# Reshaping a nanobody against RsfS, swap by swap

The target is RsfS, a bacterial ribosomal silencing factor that keeps the two ribosomal subunits from joining. The site spans strands and neighboring helices and loops, mixing aromatic and aliphatic side chains with charged ones.

RsfS sequence: MSPQDLARYVAALAYEKKARDIVVLDVEALVRYCDSFVLCTASNPRQVRAIANHLLRELKGFEGLRRGSVEGLNTARWVLVDFGDIVVHVFDEEARVFYDLDGLWSDAPKVELGDLAALLPDRTPMTQAG

Starting nanobody (VHH): QVQLVESGGGPVEAGGSLRLSCAASGRFFNNLDMAWFRQAPGKEREFLSVLLPPSDSTSIADSVKGRFTMSRDPAKITVYLQMNGLKPEDTAVYYCAARPFHGPSGYNEPEYYDDWGQGTQVTVSS

Backbone model:
């Protein structure tokens, strides 16, 4: 799985929890030790936590990612989830604008996301195998 | 890019205290990981402490835990290193460093930091 494909999958997991304004930034040329940032927006602290915890659960032990560490979960205005090669930033609306990581990283190429729903695993139990 | 200026170093007697300051300039400064390192003559840079946004979590190296404390004044975009119980082996050049990475990966490794101050000398006499 390419770094960009992996970042799209992480973005798709955030999308599954109704994250908005999802942006994947290719930072490989800008920082020595990370390939991608995933930025996204949630409507309230409960949703911020739901997105972050979903990512931690779904990506636990995932090949090519380090075990996630998290900052900011208690206040849930800006939560950072660090998987090593991918760092995810989950903001509420006001924090997304205030911290302006979009502006800070404006020189980073944006990764085309495509249809994020199509990247998600099948969540339906297998009751009729073909 | 951010410019960093350390101050507060100098000679001090063993058992004494110093407070180092790191003043910064540049855009987006409040969003940066900020760290203190030191380098004694002939040795590699040694990690001392870091503050990590967004929660400003701190980590302190075991070698100085209990003696050194890092803090930040967000209004002035300044970080501090309070050093108590100083020993001759604390003699070194002390550096402030910053990076826009936003996370705990590699916070204790010098190669993960993009911007460095010029350093301030601390000399501890017995």
């Amino acid at each position: 799985m390419s770094p960009q494909d992996l970042a799209r999958y992480v973005a798709a997991l955030a999308y599954e929890k109704k994250a908005r304004d999802i942006v994947v930034l290719d930072v490989e040329a800008l920082v020595r030790y990370c390939d991608s940032f995933v930025l996204c927006t949630a409507s309230n602290p409960r949703q911020v936590r739901a997105i972050a915890n979903h990512l931690l659960r779904e990506l636990k032990g995932f090949e090519g990612l380090r075990r996630g560490s998290v900052e900011g979960l208690n206040t849930a205005r800006w939560v950072l989830v660090d998987f090593g090669d991918i760092v995810v930033h989950v903001f509420d609306e006001e924090a997304r604008v205030f911290y302006d990581l979009d502006g800070l990283w404006s020189d980073a190429p944006k990764v085309e996301l495509g249809d994020l729903a199509a990247l998600l695993p099948d969540r339906t139990p297998m009751t009729q195998a073909g | 890019q951010v410019q960093l200026v350390e101050s507060g170093g100098g000679p001090v007697e063993a058992g004494g205290s110093l407070r180092l300051s790191c003043a910064a300039s540049g855009r987006f400064f409040n969003n940066l990981d900020m760290a203190w390192f030191r380098q004694a003559p002939g040795k590699e840079r040694e990690f001392l402490s870091v503050l990590l946004p967004p929660s400003d979590s701190t980590s302190i190296a075991d070698s100085v835990k209990g003696r050194f404390t890092m803090s930040r004044d967000p209004a002035k975009i300044t970080v501090y290193l309070q050093m108590n119980g100083l020993k001759p082996e604390d003699t070194a050049v002390y550096y402030c460093a910053a990076r826009p990475f936003h996370g705990p990966s590699g916070y204790n490794e010098p190669e993960y930091y993009d911007d460095w101050g010029q350093g301030t000398q601390v000399t501890v006499s017995s």

Numbering is sequential along each chain rather than following an antibody scheme. Initially, the binder's CDR1 loop sits by target Tyr99 and Asp100, CDR2 by target Glu71 and Trp78, and CDR3 by target Tyr33, Asp82 and Trp105.

All structures and binding outcomes here are computed predictions, not measurements. Each mutant makes swaps in the baseline, the best binder so far, and is compared with it.

## Mutant 1

In p.Asn30His + p.Gly103Pro, the outgoing asparagine has no steady partner, and the glycine grazes target Leu80 and Asp82. Following these swaps, the complex is predicted to be less stable.

The mutant cannot be placed reliably, so contacts offer no explanation. Proline may restrict a bend that CDR3 needs.

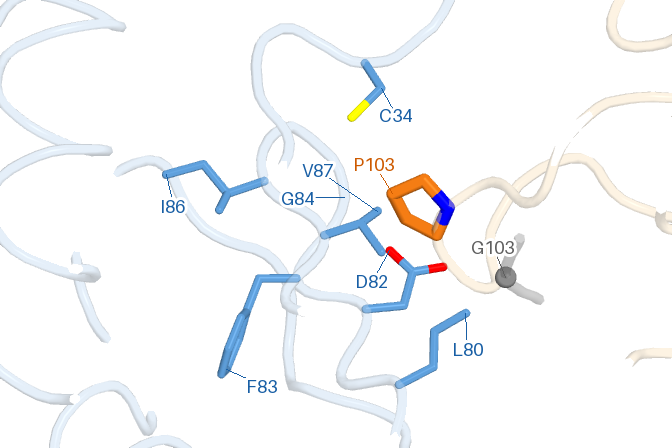
The p.Gly103Pro swap is overlaid on the baseline pose near target Leu80 and Asp82, with the old side chain gray, the new orange and target residues blue. Here and below, any dashes link polar atoms that lie close in one sampled model; the text goes by what most predictions agree on, which may be fewer bonds.

## Mutant 2

Next is p.Phe28Val + p.Pro54Trp + p.Phe101Asn. Binder Phe28 rests on target Asp100, Gly103 and Leu104, Pro54 on target Glu71 and Trp78, and Phe101 brushes target Tyr33. The computed verdict: a large loss.

No dependable pose emerges. Valine may cover too little surface, or tryptophan may crowd CDR2.

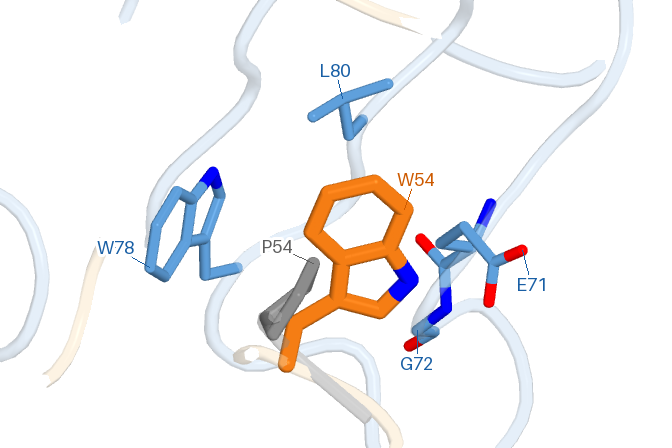
The p.Pro54Trp swap is overlaid on the baseline pose beside target Glu71 and Trp78.

## Mutant 3

With p.Pro100Phe + p.Phe101Ala + p.Pro104Val, the binder replaces Pro100 on target Trp105, Phe101 at the edge of target Tyr33, and Pro104 on target Asp82. Affinity is estimated to be far higher than the baseline's, and this becomes the new baseline.

Phe100 covers target Leu104 and Trp105, Ala101 meets target Trp78, and Val104's backbone hydrogen-bonds to target Asp82. Binder His102 also gains target Cys34, Gly84 and Val87. Shedding prolines and moving the aromatic ring plausibly lets the whole loop settle better.

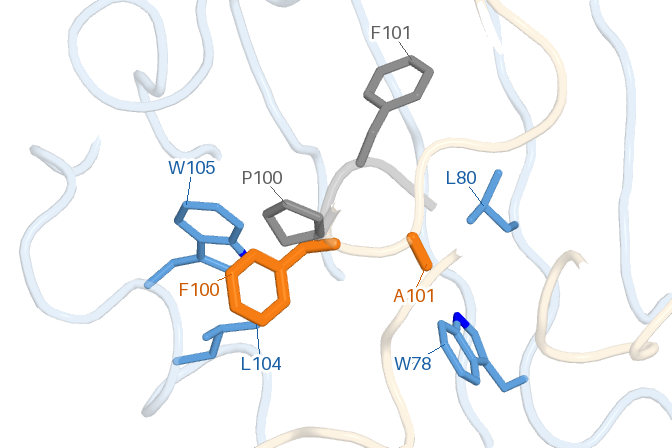
The p.Phe101Ala + p.Pro100Phe swaps are superimposed near target Trp78, Leu104 and Trp105.

## Mutant 4

Before p.Phe28Tyr + p.Ser55Asp, the phenylalanine lies against target Asp100 and Leu104, and the serine hydrogen-bonds to target Glu71. Computationally, the mutant binds more favorably than the baseline, and both swaps carry forward.

Tyr28 keeps that packing and hydrogen-bonds to target Asp100 and the Leu104 backbone. Asp55 turns to target Gly72, hydrogen-bonding to Thr75 and the Asn74 backbone. Either set of polar contacts could contribute.

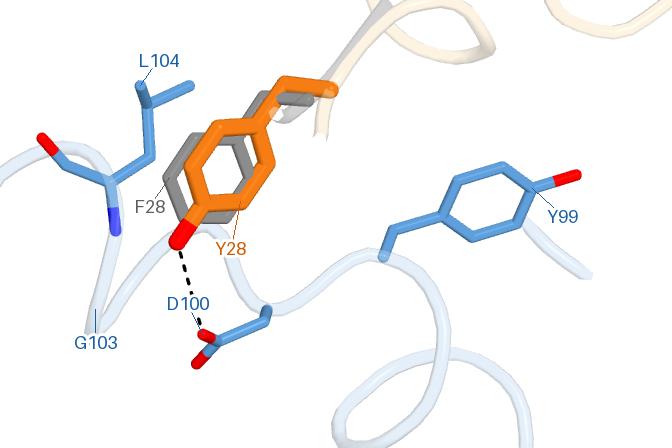
The p.Phe28Tyr swap appears beside target Asp100 and Leu104.

## Mutant 5

The pair p.Arg27His + p.Asn31Asp replaces an arginine salt-bridged to target Asp100 and an asparagine that rests on target Tyr99 and hydrogen-bonds to its backbone. These CDR1 swaps greatly weaken predicted binding.

The pose is uncertain, but removing a positive charge and adding a negative one near target Asp100 is probably unfavorable.

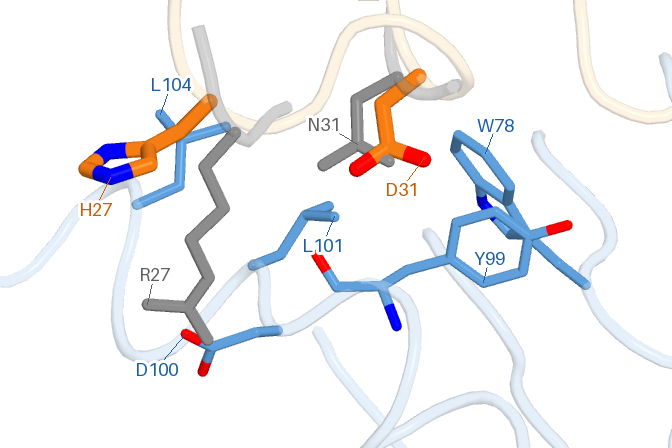
The p.Asn31Asp + p.Arg27His swaps are overlaid on the baseline pose near target Tyr99 and Asp100.

## Mutant 6

In p.Tyr28Ile + p.Asn31Leu + p.Leu52Val + p.Pro54Met, the old CDR1 residues hold target Tyr99, Asp100 and Leu104, while the CDR2 pair covers target Glu71, Gly72 and Trp78. The model estimates sharply diminished binding.

Leu31 reaches target Trp78 and Met54 reaches target Leu80, but Ile28 and Val52 hardly engage, and binder Arg27 loses its salt bridge. The added greasy contact apparently cannot repay the combined losses.

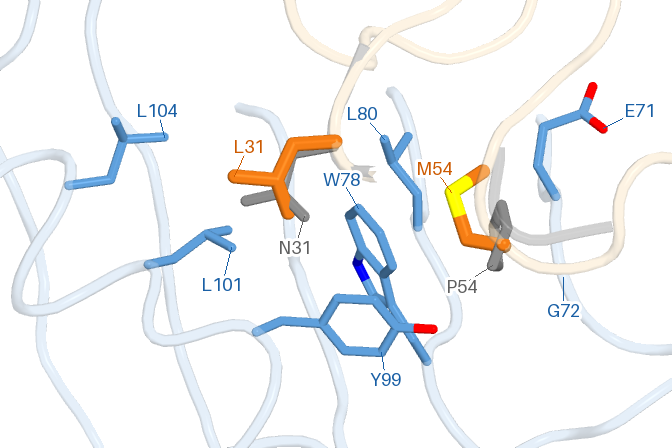
The p.Pro54Met + p.Asn31Leu swaps appear with target Trp78, Leu80 and Tyr99.

## Mutant 7

Now comes p.Asn31Leu + p.Phe100Leu + p.His102Val + p.Gly103Leu. On the target, the asparagine touches Tyr99, the phenylalanine Leu104 and Trp105, and the histidine Tyr33, Cys34 and Val87; the glycine skims Glu71, Leu80 and Asp82. Following the swaps, the modelled complex is about equally stable, and the baseline stays.

Leu100 keeps the same partners, Val102 finds target Phe37, His89 and Trp105, and Leu103 meets target Cys34. This may offset CDR1's lost bonds to target Tyr99 and Asp100.

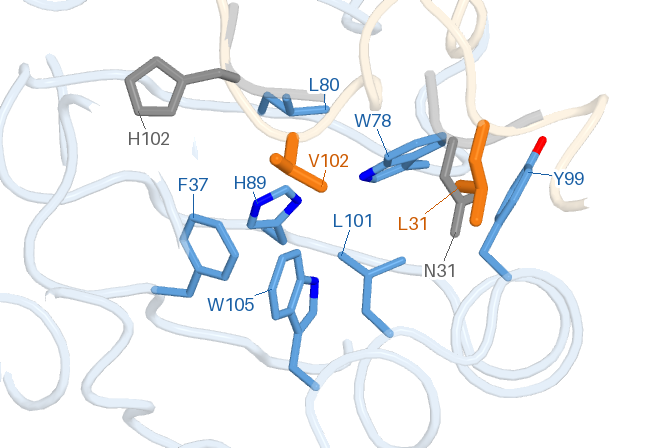
The p.His102Val + p.Asn31Leu swaps appear with target Phe37, Trp78, His89 and Tyr99.

## Mutant 8

The set p.Pro54Ala + p.Asp55Ile + p.Tyr113Asn alters the proline on target Glu71, Gly72 and Trp78, the aspartate bonded to target Asn74 and Thr75, and a tyrosine grazing target Arg32. The predicted verdict: a heavy loss.

There is no trustworthy pose to inspect. Reducing CDR2's packing and polar contacts together may be responsible.

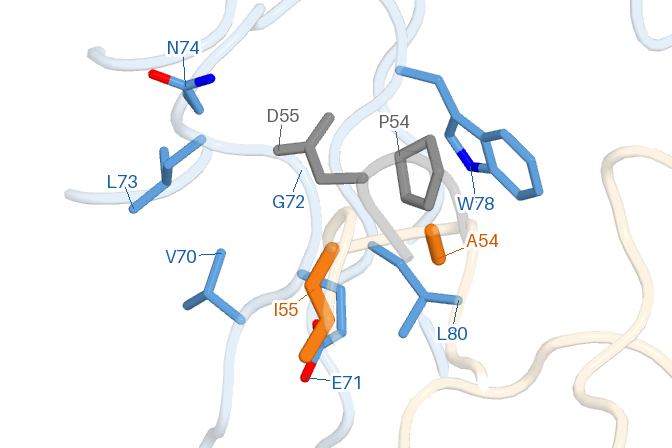
The p.Asp55Ile + p.Pro54Ala swaps are overlaid on the baseline pose near target Glu71, Asn74 and Trp78.

## Mutant 9

Consider p.Asp55Thr + p.Ala101Phe + p.Gly103Ile + p.Tyr113Phe. Binder Asp55 engages target Gly72, Asn74 and Thr75, and Ala101 sits on target Trp78; Gly103 and Tyr113 make only glancing contact. Estimated affinity is far below the baseline's.

Phe101 lies against target Val31, Tyr33 and Phe37 instead, while the other new residues make little or no contact and CDR2 loses packing around target Glu71. Extra CDR3 bulk may pull the binder away there.

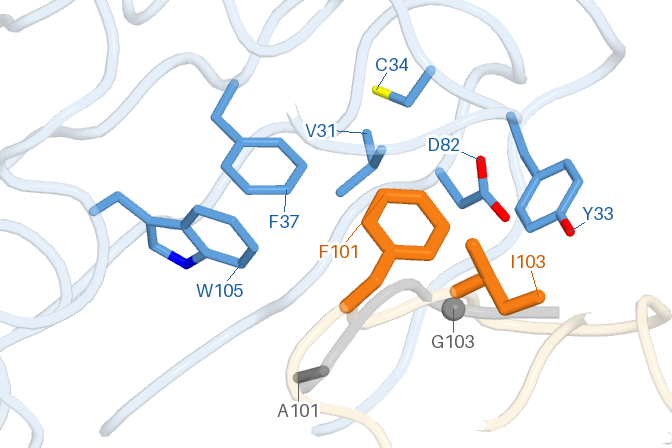
The p.Ala101Phe + p.Gly103Ile swaps are superimposed near target Tyr33, Phe37 and Asp82.

## Mutant 10

In p.Gly103Tyr + p.Glu111Asp + p.Tyr112Leu, the glycine is scarcely engaged, Glu111's backbone bonds to target Arg32, and Tyr112 holds target Tyr33 through packing and its backbone. Computationally, the mutant binds less favorably than the baseline.

Tyr103 reaches target Val31 and Tyr33, and Leu112 still touches the latter, but those backbone bonds disappear. Packing by binder Pro53, Pro54 and His102 also thins, suggesting a poorer overall fit.

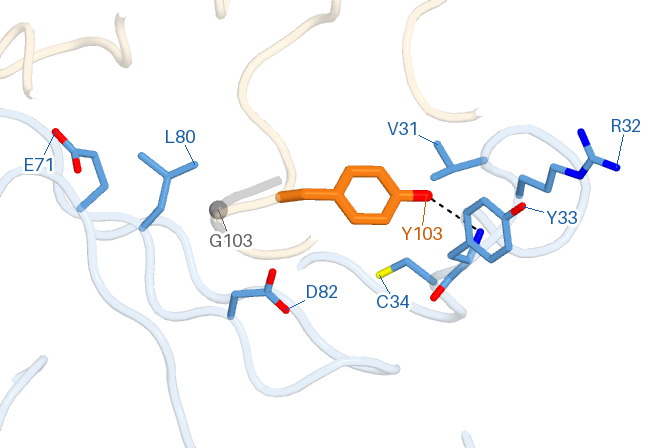
The p.Gly103Tyr swap appears with target Val31, Arg32 and Tyr33.

## Mutant 11

The pair p.Asp55Ser + p.His102Val replaces the aspartate at target Gly72, Asn74 and Thr75 and the histidine at target Tyr33, Cys34 and Val87. These swaps leave predicted binding about as it is, and neither is kept.

Ser55 regains its hydrogen bond to target Glu71, and Val102 leans on target Tyr33 and Phe37. Both positions seem able to trade partners.

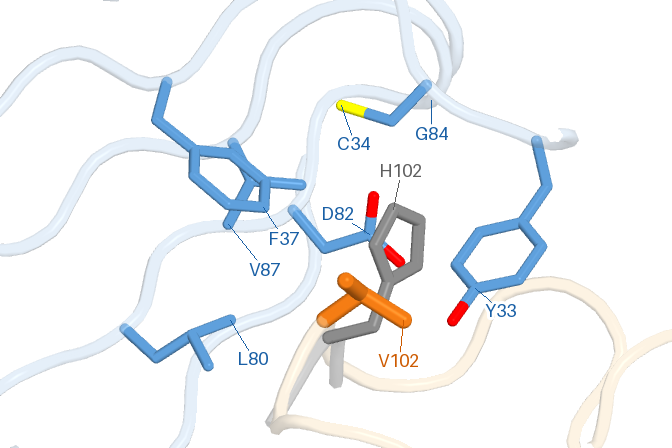
The p.His102Val swap appears among target Tyr33, Cys34, Phe37 and Val87.

## Mutant 12

Next is p.Pro54Val + p.His102Phe + p.Val104Tyr + p.Ser105Arg. On the target, the proline touches Glu71, Gly72 and Trp78, and the histidine Tyr33, Cys34 and Val87. The valine's backbone bonds to target Asp82, and the serine to target Arg66 and Asp82. The model estimates a boost in binding, making this the baseline.

Arg105 salt-bridges to target Asp82 and hydrogen-bonds to the target backbone at Tyr33 and Gly84, perhaps outweighing repulsion from target Arg66. Val54 adds target Leu80, Phe102 retains target Tyr33, and Tyr104 meets target Glu71. No single swap can claim the gain.

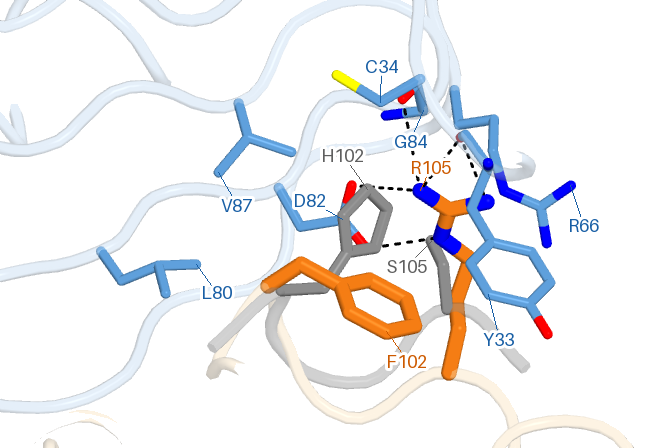
The p.Ser105Arg + p.His102Phe swaps appear with target Tyr33, Arg66, Asp82 and Gly84.

## Mutant 13

Before p.Asp55Glu + p.Phe100Leu + p.Ala101Pro + p.Tyr112Asn, binder Asp55 contacts target Glu71 and Gly72, Phe100 target Leu104 and Trp105, and Tyr112 target Tyr33. Ala101 skims target Trp78, Leu80 and His89. Following the swaps, the predicted complex is less stable.

Pro101 engages target Trp78 and His89, but Glu55 lies near the like-charged target Glu71, Leu100 trades target Leu104 for Val31, and Asn112 loosens. Binder Tyr28 also loses its hydrogen bonds, so the cost may be spread across loops.

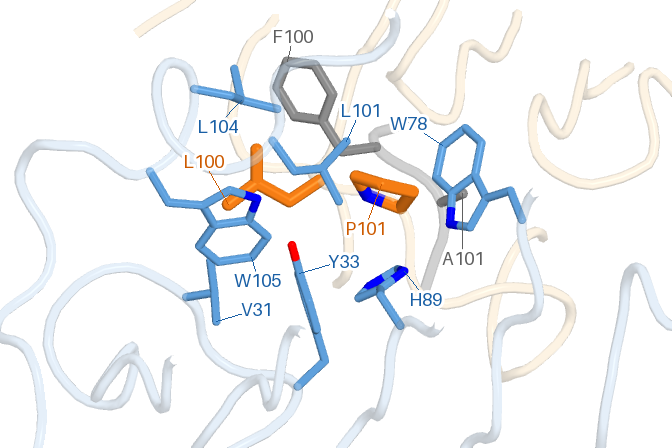
The p.Ala101Pro + p.Phe100Leu swaps appear with target Trp78, His89 and Trp105.

## Mutant 14

In p.Leu52Lys + p.Pro53Ala, the leucine now only grazes target Glu71, and the proline has no steady partner. The computed verdict: a gain, so both swaps join the baseline.

Lys52 forms a salt bridge with target Glu71, and Ala53 settles on target Trp78. Charge matching and a more pliable loop are both plausible reasons.

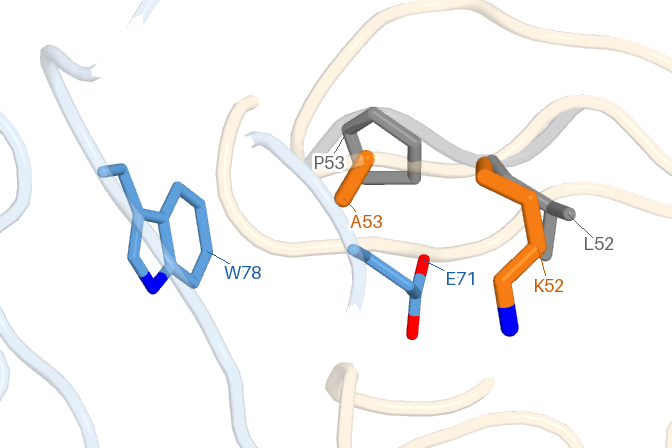
The p.Leu52Lys + p.Pro53Ala swaps appear beside target Glu71 and Trp78.

## Mutant 15

The pair p.Lys52Asp + p.Phe102Ser changes the lysine paired with target Glu71 and the ring resting on target Tyr33. Affinity is estimated to be far lower than the baseline's.

Asp52 faces target Glu71, Ser102 still touches target Tyr33, and the pose shifts. Repulsion is a likely contributor, though the missing ring may matter too.

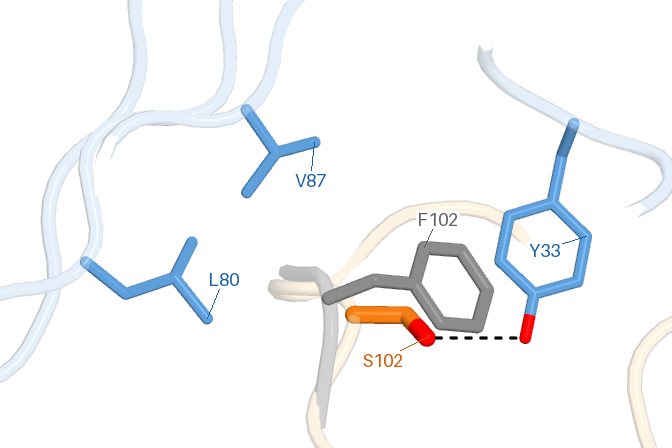
The p.Phe102Ser swap appears with target Tyr33, Leu80 and Val87.

## Mutant 16

With p.Ala101Ile + p.Tyr112Asp, the binder replaces an alanine on target Trp78 and a tyrosine now just brushing target Arg32. Computationally, it binds much less favorably than the baseline.

Ile101 touches target Trp78 and Leu80, while Asp112 finds no steady partner. Binder Val54 loses target Leu80, hinting at crowding, but the contacts do not explain so large a drop.

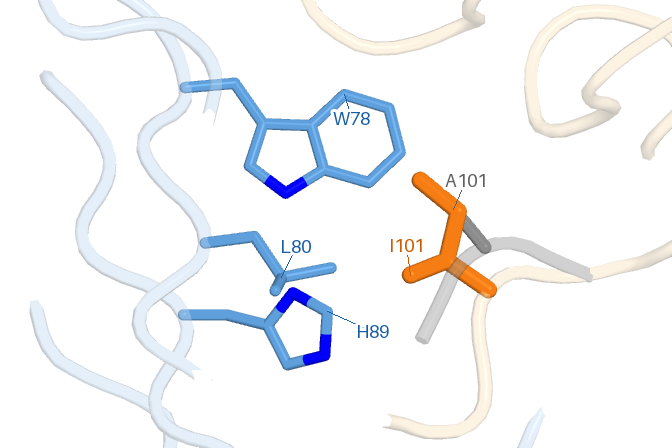
The p.Ala101Ile swap appears with target Trp78, Leu80 and His89.

## Mutant 17

In p.Phe102Tyr + p.Gly103Trp + p.Arg105Lys, the phenylalanine rests on target Tyr33, the glycine makes glancing contacts, and the arginine engages target Tyr33, Arg66, Asp82 and Gly84. The model estimates greatly diminished binding.

Lys105 keeps the salt bridge. Trp103 occupies the patch around target Tyr33, Tyr102 moves toward target Leu104 and Trp105, and CDR1 loses bonds to target Asp100 and Leu104. The rearranged CDR3 may be unseating CDR1.

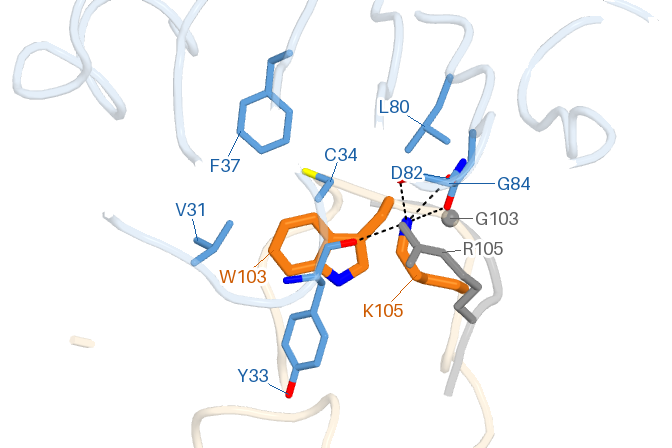
The p.Arg105Lys + p.Gly103Trp swaps appear with target Tyr33, Phe37 and Asp82.

## What RsfS wants from a binder

The best design is mutant 14, which also carries the changes accumulated through mutants 3, 4 and 12. It is predicted to bind far better than the start, with a confidently modelled interface.

Final sequence: QVQLVESGGGPVEAGGSLRLSCAASGRYFNNLDMAWFRQAPGKEREFLSVLKAVDDSTSIADSVKGRFTMSRDPAKITVYLQMNGLKPEDTAVYYCAARFAFGYRGYNEPEYYDDWGQGTQVTVSS

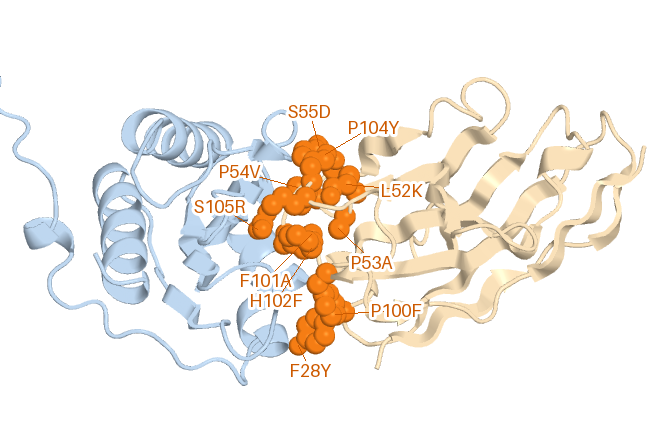
The final complex shows RsfS in pale blue and the binder in pale orange, with side chains that differ from the start as orange spheres.

The predictions favor complementary partners for the target's acids: binder Arg27 and a hydrogen-bonding Tyr28 for Asp100, binder Lys52 for Glu71, and binder Arg105 for Asp82. Binder Asn31 adds a hydrogen bond to the backbone of target Tyr99.

Between these anchors, they favor compact nonpolar residues at binder positions 53, 54 and 101 around target Trp78. Aromatic rings suit binder position 100, against target Leu104 and Trp105, and position 102, against target Tyr33, although aliphatic replacements are tolerated in some combinations.

They disfavor acids at binder positions 31 and 52, large residues at 54 and 101, and aromatic bulk at 103. Because the swaps come in groups, each preference is an inference. Above all, the predictions favor keeping all three loops seated, since new packing in one often comes with lost contacts in another.